Researcher: What surface of the target does the binder cover?

Modeller: A patch of strands and adjoining loops, mixing hydrophobic and basic side chains, on a T9SS type A sorting domain-containing protein from Chitinophagaceae. All structures and effects of sequence changes here are computed, not measured.

Researcher: The target sequence is: MVKVVRFYPNPASSFINFEFKETRLADFSFKVFNFIGKKVLEINNLTPRTVVNLNDYFRGVYIFQLTDRSGKVVESGKFQVVK

The starting binder, a 75-residue minibinder, is: EEEISLEQMSLRTRRFIRRVRRKYRRLRRRLRRKGAKGNIDEKTIIELLYEEFREELEAMDVEELFALIALMRAA

How do they meet?

Modeller: The binder's second helix lies against target Phe35, Ile36 and Phe58, and its third reaches target Ile63 and Lys78. Each variant is compared with the parent, the best design so far.

Researcher: Does changing binder Glu42 to Arg and Ile46 to Phe hurt or help binding?

Modeller: It is predicted to hurt. Both sit in the second helix. Phe46 keeps the isoleucine's contacts and adds target Asn34 and Tyr62, but Arg42 turns a salt bridge with target Lys38 into a meeting of positive charges. Packing by binder positions 24 and 42 on target Ile36 also goes. These losses may contribute, though the replacements aren't separated.

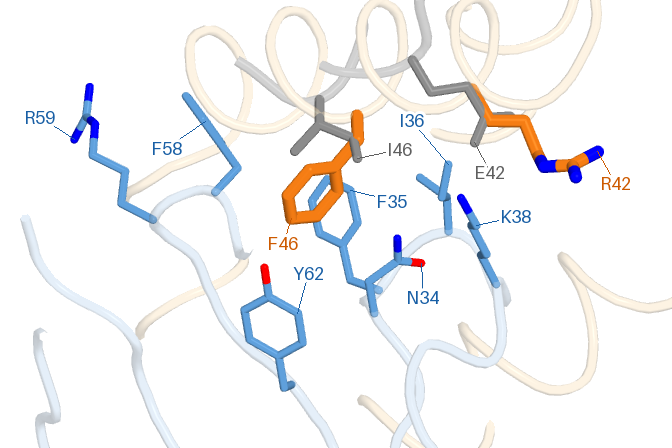
Binder Ile46 to Phe and Glu42 to Arg near target Phe35, Lys38 and Tyr62, with old side chains gray, new ones orange and target residues blue. The close-ups each come from a single predicted structure, whose polar contacts are dashed; only those that persist from model to model count as bonds in the text.

Researcher: A colleague thinks Glu42 to Arg with Met60 to Leu binds more poorly than the parent. Is that true?

Modeller: No, predicted binding is comparable, and the parent stays. Arg42 again faces target Lys38, so that repulsion hardly explains the previous loss by itself. Position 60, in a binder loop, hydrogen-bonds to target Lys78 through its backbone, which leucine does equally well.

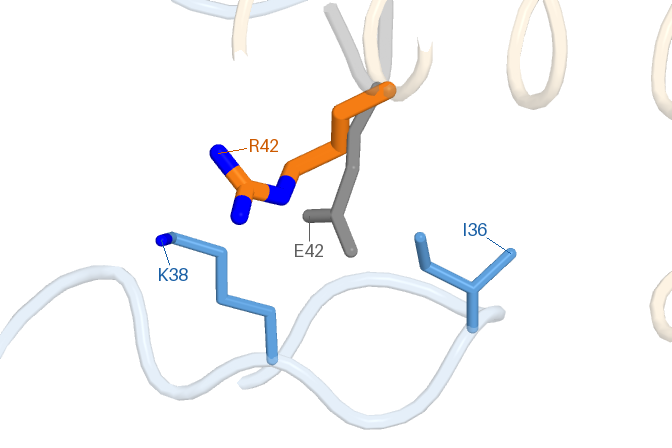
Binder Glu42 to Arg beside target Ile36 and Lys38.

Researcher: Is Leu49 to Val with Arg54 to Asn a gain in affinity?

Modeller: No, predicted affinity is about unchanged. In the second helix, the smaller Val49 still touches target Phe35. Asn54 removes a positive charge near target Arg59 but makes no lasting contact. Neither is kept.

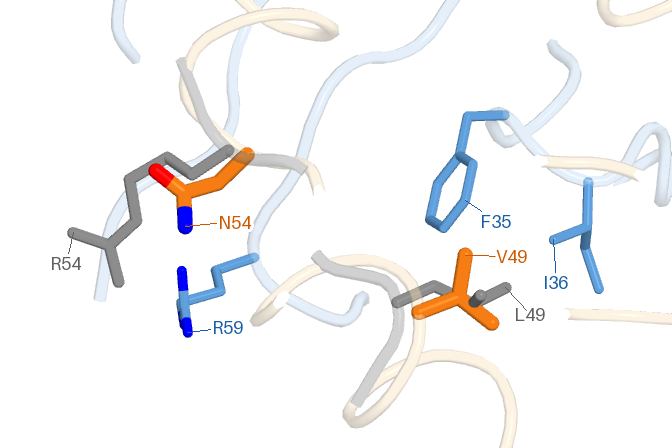
Binder Leu49 to Val and Arg54 to Asn near target Phe35 and Arg59.

Researcher: What is the effect of Glu1 to His, Ile46 to Phe, Glu47 to Gln and Met72 to Leu?

Modeller: Positive, as predicted, and this becomes the parent. Phe46 spreads across target Asn34, Phe35, Ile36, Phe58 and Tyr62. Gln47 rests on target Phe58, where glutamate had no stable contact. Leu72, in the third helix, keeps methionine's contact with target Ile36, and His1 stays off the interface. Binder Arg73 gains a hydrogen bond to the Ile36 backbone, while Glu42 loses its salt bridge. Broader packing plausibly helps, but Phe46 also appeared in a losing variant, so credit belongs to the set.

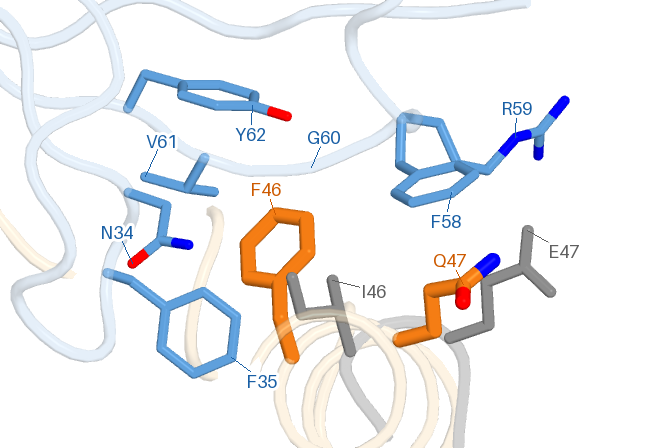
Binder Ile46 to Phe and Glu47 to Gln against target Phe35, Phe58 and Tyr62.

Researcher: Predict the consequence of Lys43 to Asp and Leu65 to Val for target engagement.

Modeller: Probably stronger engagement, and both are carried forward. Asp43, in the second helix, keeps lysine's contact with target Phe58 and adds a salt bridge to target Lys38. Val65, in the third, gives up target Val61 and Lys78, keeps Ile63 and gains Phe35. Binder Phe46 now also reaches target Arg59 and Gly60, and the backbone of binder Leu57 bonds to Lys78. Charge pairing and closer seating could both contribute.

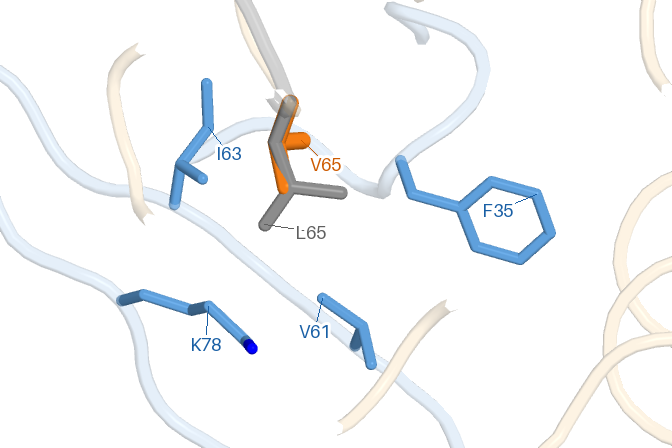
Binder Leu65 to Val among target Phe35, Val61, Ile63 and Lys78.

Researcher: Do Glu42 to Gln, Leu57 to Asn, Val65 to Ala and Phe66 to Thr help or hurt?

Modeller: They hurt badly in the prediction. Ala65 loses target Phe35 and only grazes Ile63, while Thr66 merely brushes the target's Ile63, Gln65 and Ser76, which phenylalanine covered. Asn57 puts a polar group against Phe35 and loses the backbone bond to target Lys78. Gln42 stays marginal. Thinner hydrophobic packing is the likely cost.

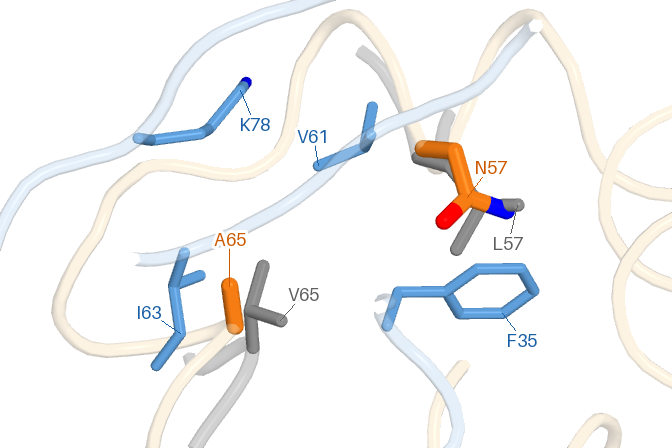
Binder Leu57 to Asn and Val65 to Ala near target Phe35 and Ile63.

Researcher: My colleague expects weaker binding from Asn39 to Glu with Arg54 to Glu. Do the predictions agree?

Modeller: No, modelled binding is comparable, so neither is adopted. Glu54 turns repulsion with target Arg59 into a salt bridge, but binder Glu51 already pairs with that arginine, and a second partner may add little. Loop position 39 has no steady target contact either way.

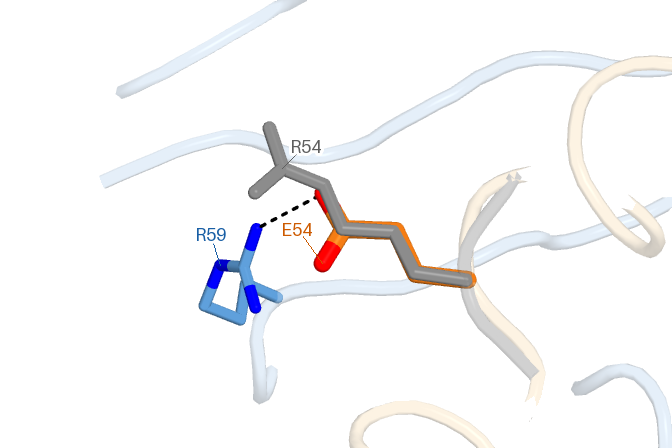
Binder Arg54 to Glu beside target Arg59.

Researcher: Does Phe53 to Tyr with Arg54 to Glu raise affinity?

Modeller: No, computed affinity stays about level, and the parent stands. Neither ring at 53 engages the target. Glu54 again pairs with target Arg59, but binder Glu51 loses its bridge, so one pairing simply replaces another.

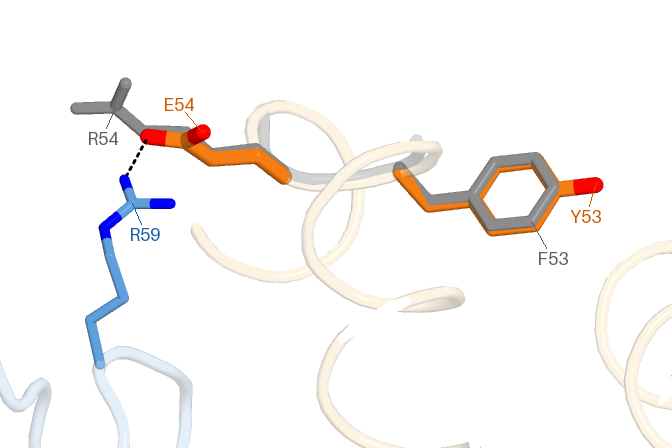
Binder Arg54 to Glu and Phe53 to Tyr, with target Arg59.

Researcher: Briefly, what is the effect of Phe46 to Met, Gln47 to Tyr, Leu57 to Met and Arg73 to Leu?

Modeller: Strongly negative, by prediction. Met46 loses the ring's reach to target Arg59, Gly60 and Tyr62, and Tyr47 leaves target Phe58. Met57 keeps target Phe35 but not the backbone bond to Lys78. Leucine at 73 cannot make arginine's hydrogen bonds to the backbone of target Ile36 and Gly37. With so many losses, no single replacement can be blamed.

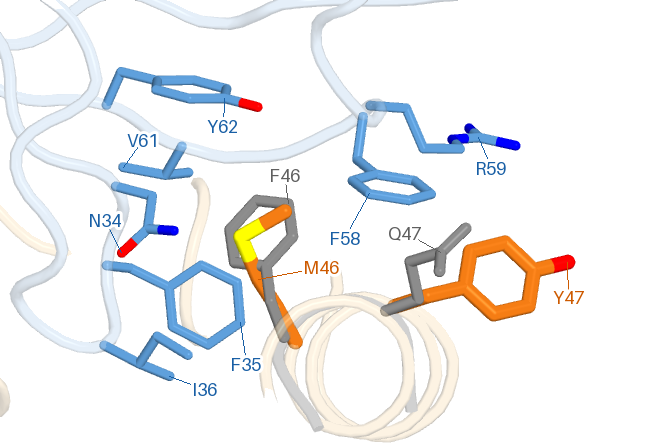
Binder Phe46 to Met and Gln47 to Tyr near target Phe58, Arg59 and Tyr62.

Researcher: What would Glu42 to Phe, Phe46 to Thr, Arg54 to Trp and Leu57 to Met do to engagement?

Modeller: Probably weaken it greatly. Thr46 hydrogen-bonds to target Asn34, but retains only Phe35 from the ring's broad packing. Phe42 gains target Ile36, Trp54 finds no partner, and Met57 again lacks the bond to target Lys78. Binder Glu51 also loses its salt bridge. Aromatics elsewhere apparently don't make up for these losses.

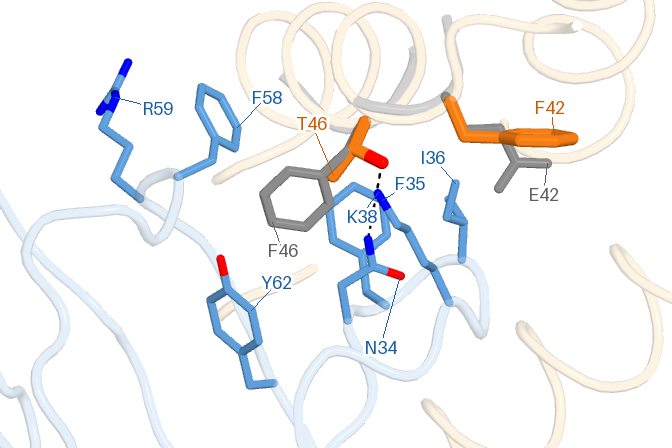
Binder Phe46 to Thr and Glu42 to Phe near target Asn34, Phe35 and Ile36.

Researcher: Do Phe46 to Trp, Arg54 to Gln, Glu58 to Tyr and Phe66 to Tyr hurt or help?

Modeller: They are predicted to hurt severely. No reliable binding arrangement emerges, so there are no new contacts to read. Larger rings might crowd the sites that binder Phe46 and Phe66 filled, and Tyr58 removes the glutamate that hydrogen-bonded to target Gln80, but these remain conjectures.

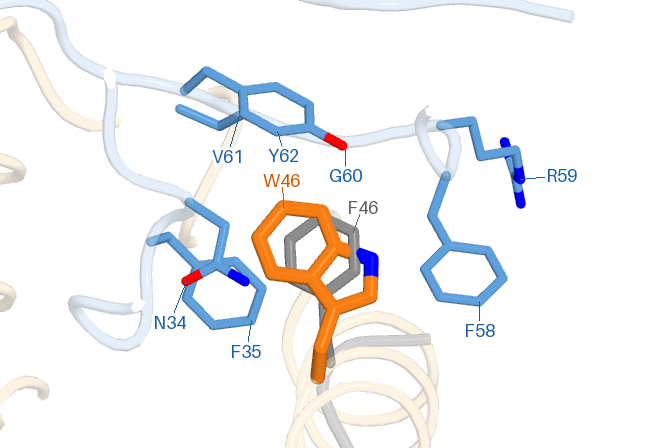
Binder Phe46 to Trp, with target Phe35, Phe58 and Tyr62.

Researcher: Would Asp43 to Glu with Met60 to Asp bind more poorly, as my colleague supposes?

Modeller: Yes, far more poorly in the prediction, and the binder's placement is again uncertain. A longer acid at 43 might fit less well between target Lys38 and Phe58. Aspartate at 60 might disturb the loop whose backbone holds target Lys78. The contacts can't decide between these.

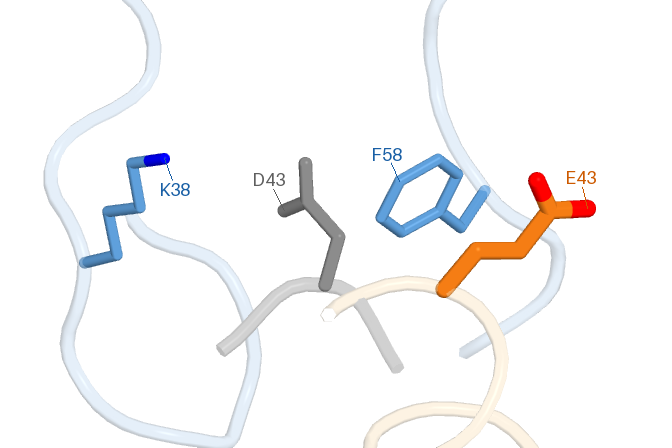
Binder Asp43 to Glu, with target Lys38 and Phe58.

Researcher: Is Arg54 to His with Ala59 to His an affinity gain?

Modeller: No, expected affinity is much the same, and the parent remains. His54 removes the repulsion with target Arg59 without forming a contact. His59, at the end of the second helix, only skims target Lys78, as alanine did. Both positions seem peripheral.

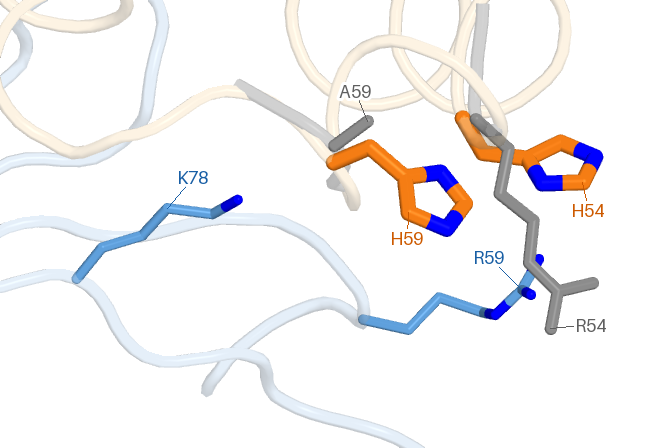
Binder Arg54 to His and Ala59 to His near target Arg59 and Lys78.

Researcher: What is the effect, in short, of Glu42 to Arg, Phe46 to Tyr, Gln47 to Leu and Met60 to Gln?

Modeller: Sharply negative, as modelled. Tyr46 hydrogen-bonds to the backbone of target Arg59 but loses packing on Gly60 and Tyr62. Arg42 lies against target Lys38, Leu47 keeps target Phe58, and Gln60 keeps its backbone bond. Elsewhere, binder Glu51, Leu57 and Val65 each lose an interaction. The added hydroxyl may unsettle the fit, though it isn't tested alone.

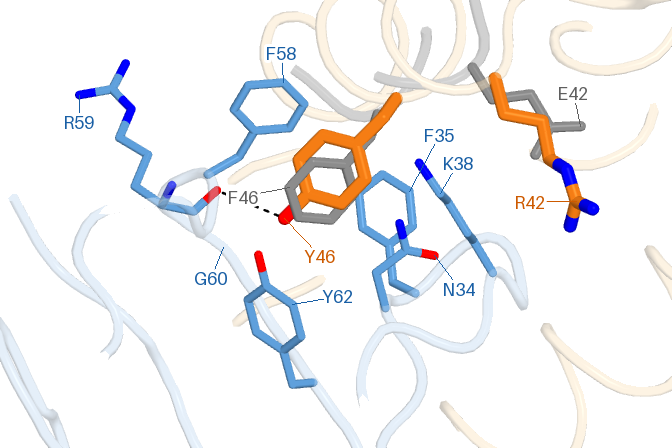
Binder Phe46 to Tyr and Glu42 to Arg near target Lys38, Arg59 and Tyr62.

Researcher: Predict engagement with Asp43 to Glu, Glu51 to Thr, Met60 to Ile and Arg73 to Leu.

Modeller: Probably weaker. Glu43 loses aspartate's bridge to target Lys38, Thr51 loses the one to target Arg59, and Leu73 drops the bonds to the target backbone. Ile60 keeps its bond to target Lys78. Shedding several polar anchors likely explains the decline. The drop is smaller than when Glu43 accompanied Asp60, hinting that Asp60 contributed there.

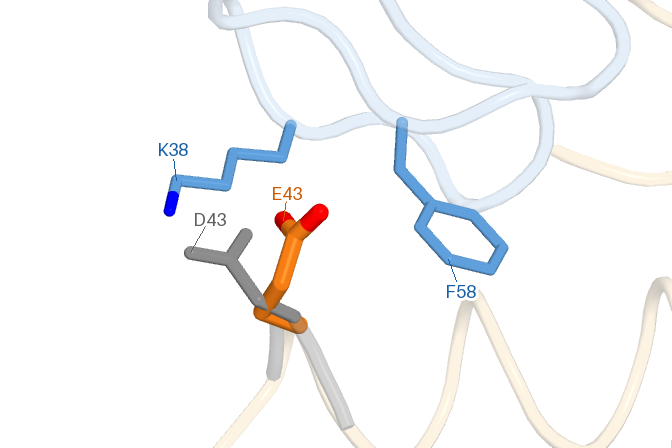
Binder Asp43 to Glu beside target Lys38 and Phe58.

Researcher: Do Glu42 to Met, Ile45 to Leu, Arg54 to Glu and Leu68 to Asp help or hurt?

Modeller: They hurt greatly in the prediction, and the binder shifts position. Met42 reaches target Phe58, Leu45 loses a light touch on target Ile36, and Glu54 finds no partner. Binder Val20 moves onto target Phe35 and Ile36, while Asp43 loses its bridge. Asp68 puts a charge where leucine bordered Phe35, which may disrupt the packing of the binder's helices.

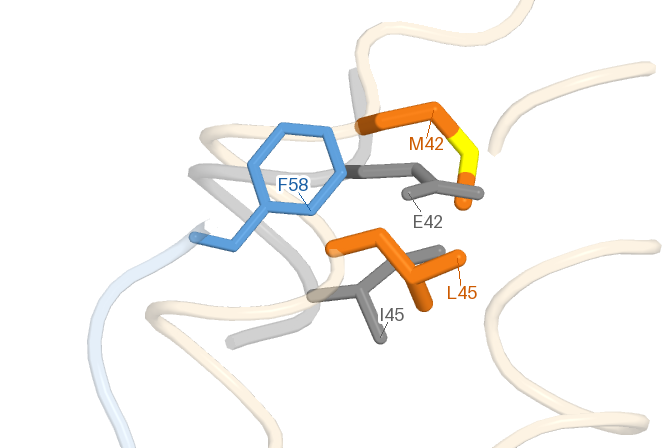
Binder Glu42 to Met and Ile45 to Leu near target Phe58, with the old binder laid onto the new pose.

Researcher: Which design comes out best?

Modeller: The one carrying Glu1 to His, Lys43 to Asp, Ile46 to Phe, Glu47 to Gln, Leu65 to Val and Met72 to Leu. It is predicted to bind far better than the start, with a confidently modelled interface.

Its sequence is: HEEISLEQMSLRTRRFIRRVRRKYRRLRRRLRRKGAKGNIDEDTIFQLLYEEFREELEAMDVEEVFALIALLRAA

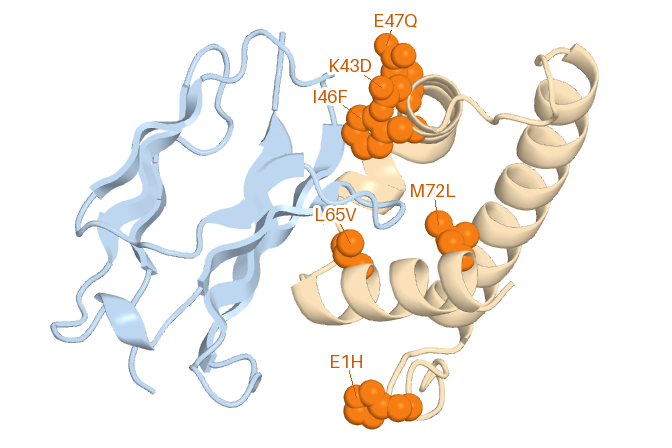
The whole final complex, target pale blue and binder pale orange, with side chains that differ from the start as orange spheres.

Researcher: What does this target want from a binder?

Modeller: The predictions favor hydrophobic cover over target Phe35, Ile36, Phe58 and Ile63. The binder supplies it with phenylalanine at 46 and 66, tyrosine at 50, and aliphatic side chains at 49, 57, 62, 65, 69 and 72.

Around that, they favor binder Asp43 pairing with target Lys38, Gln47 resting on Phe58, Glu51 pairing with Arg59, Glu58 bonding to Gln80, and Arg73 holding the target backbone. The binder's backbone at 57, 58 and 60 should stay within reach of target Lys78. Position 54 tolerates several side chains without evident benefit.

They disfavor variants that replace Phe46, shrink the side chains at 65 and 66, put aspartate at 60 or 68, or strip the polar anchors. Those changes all came in combinations, so each individual preference remains an inference.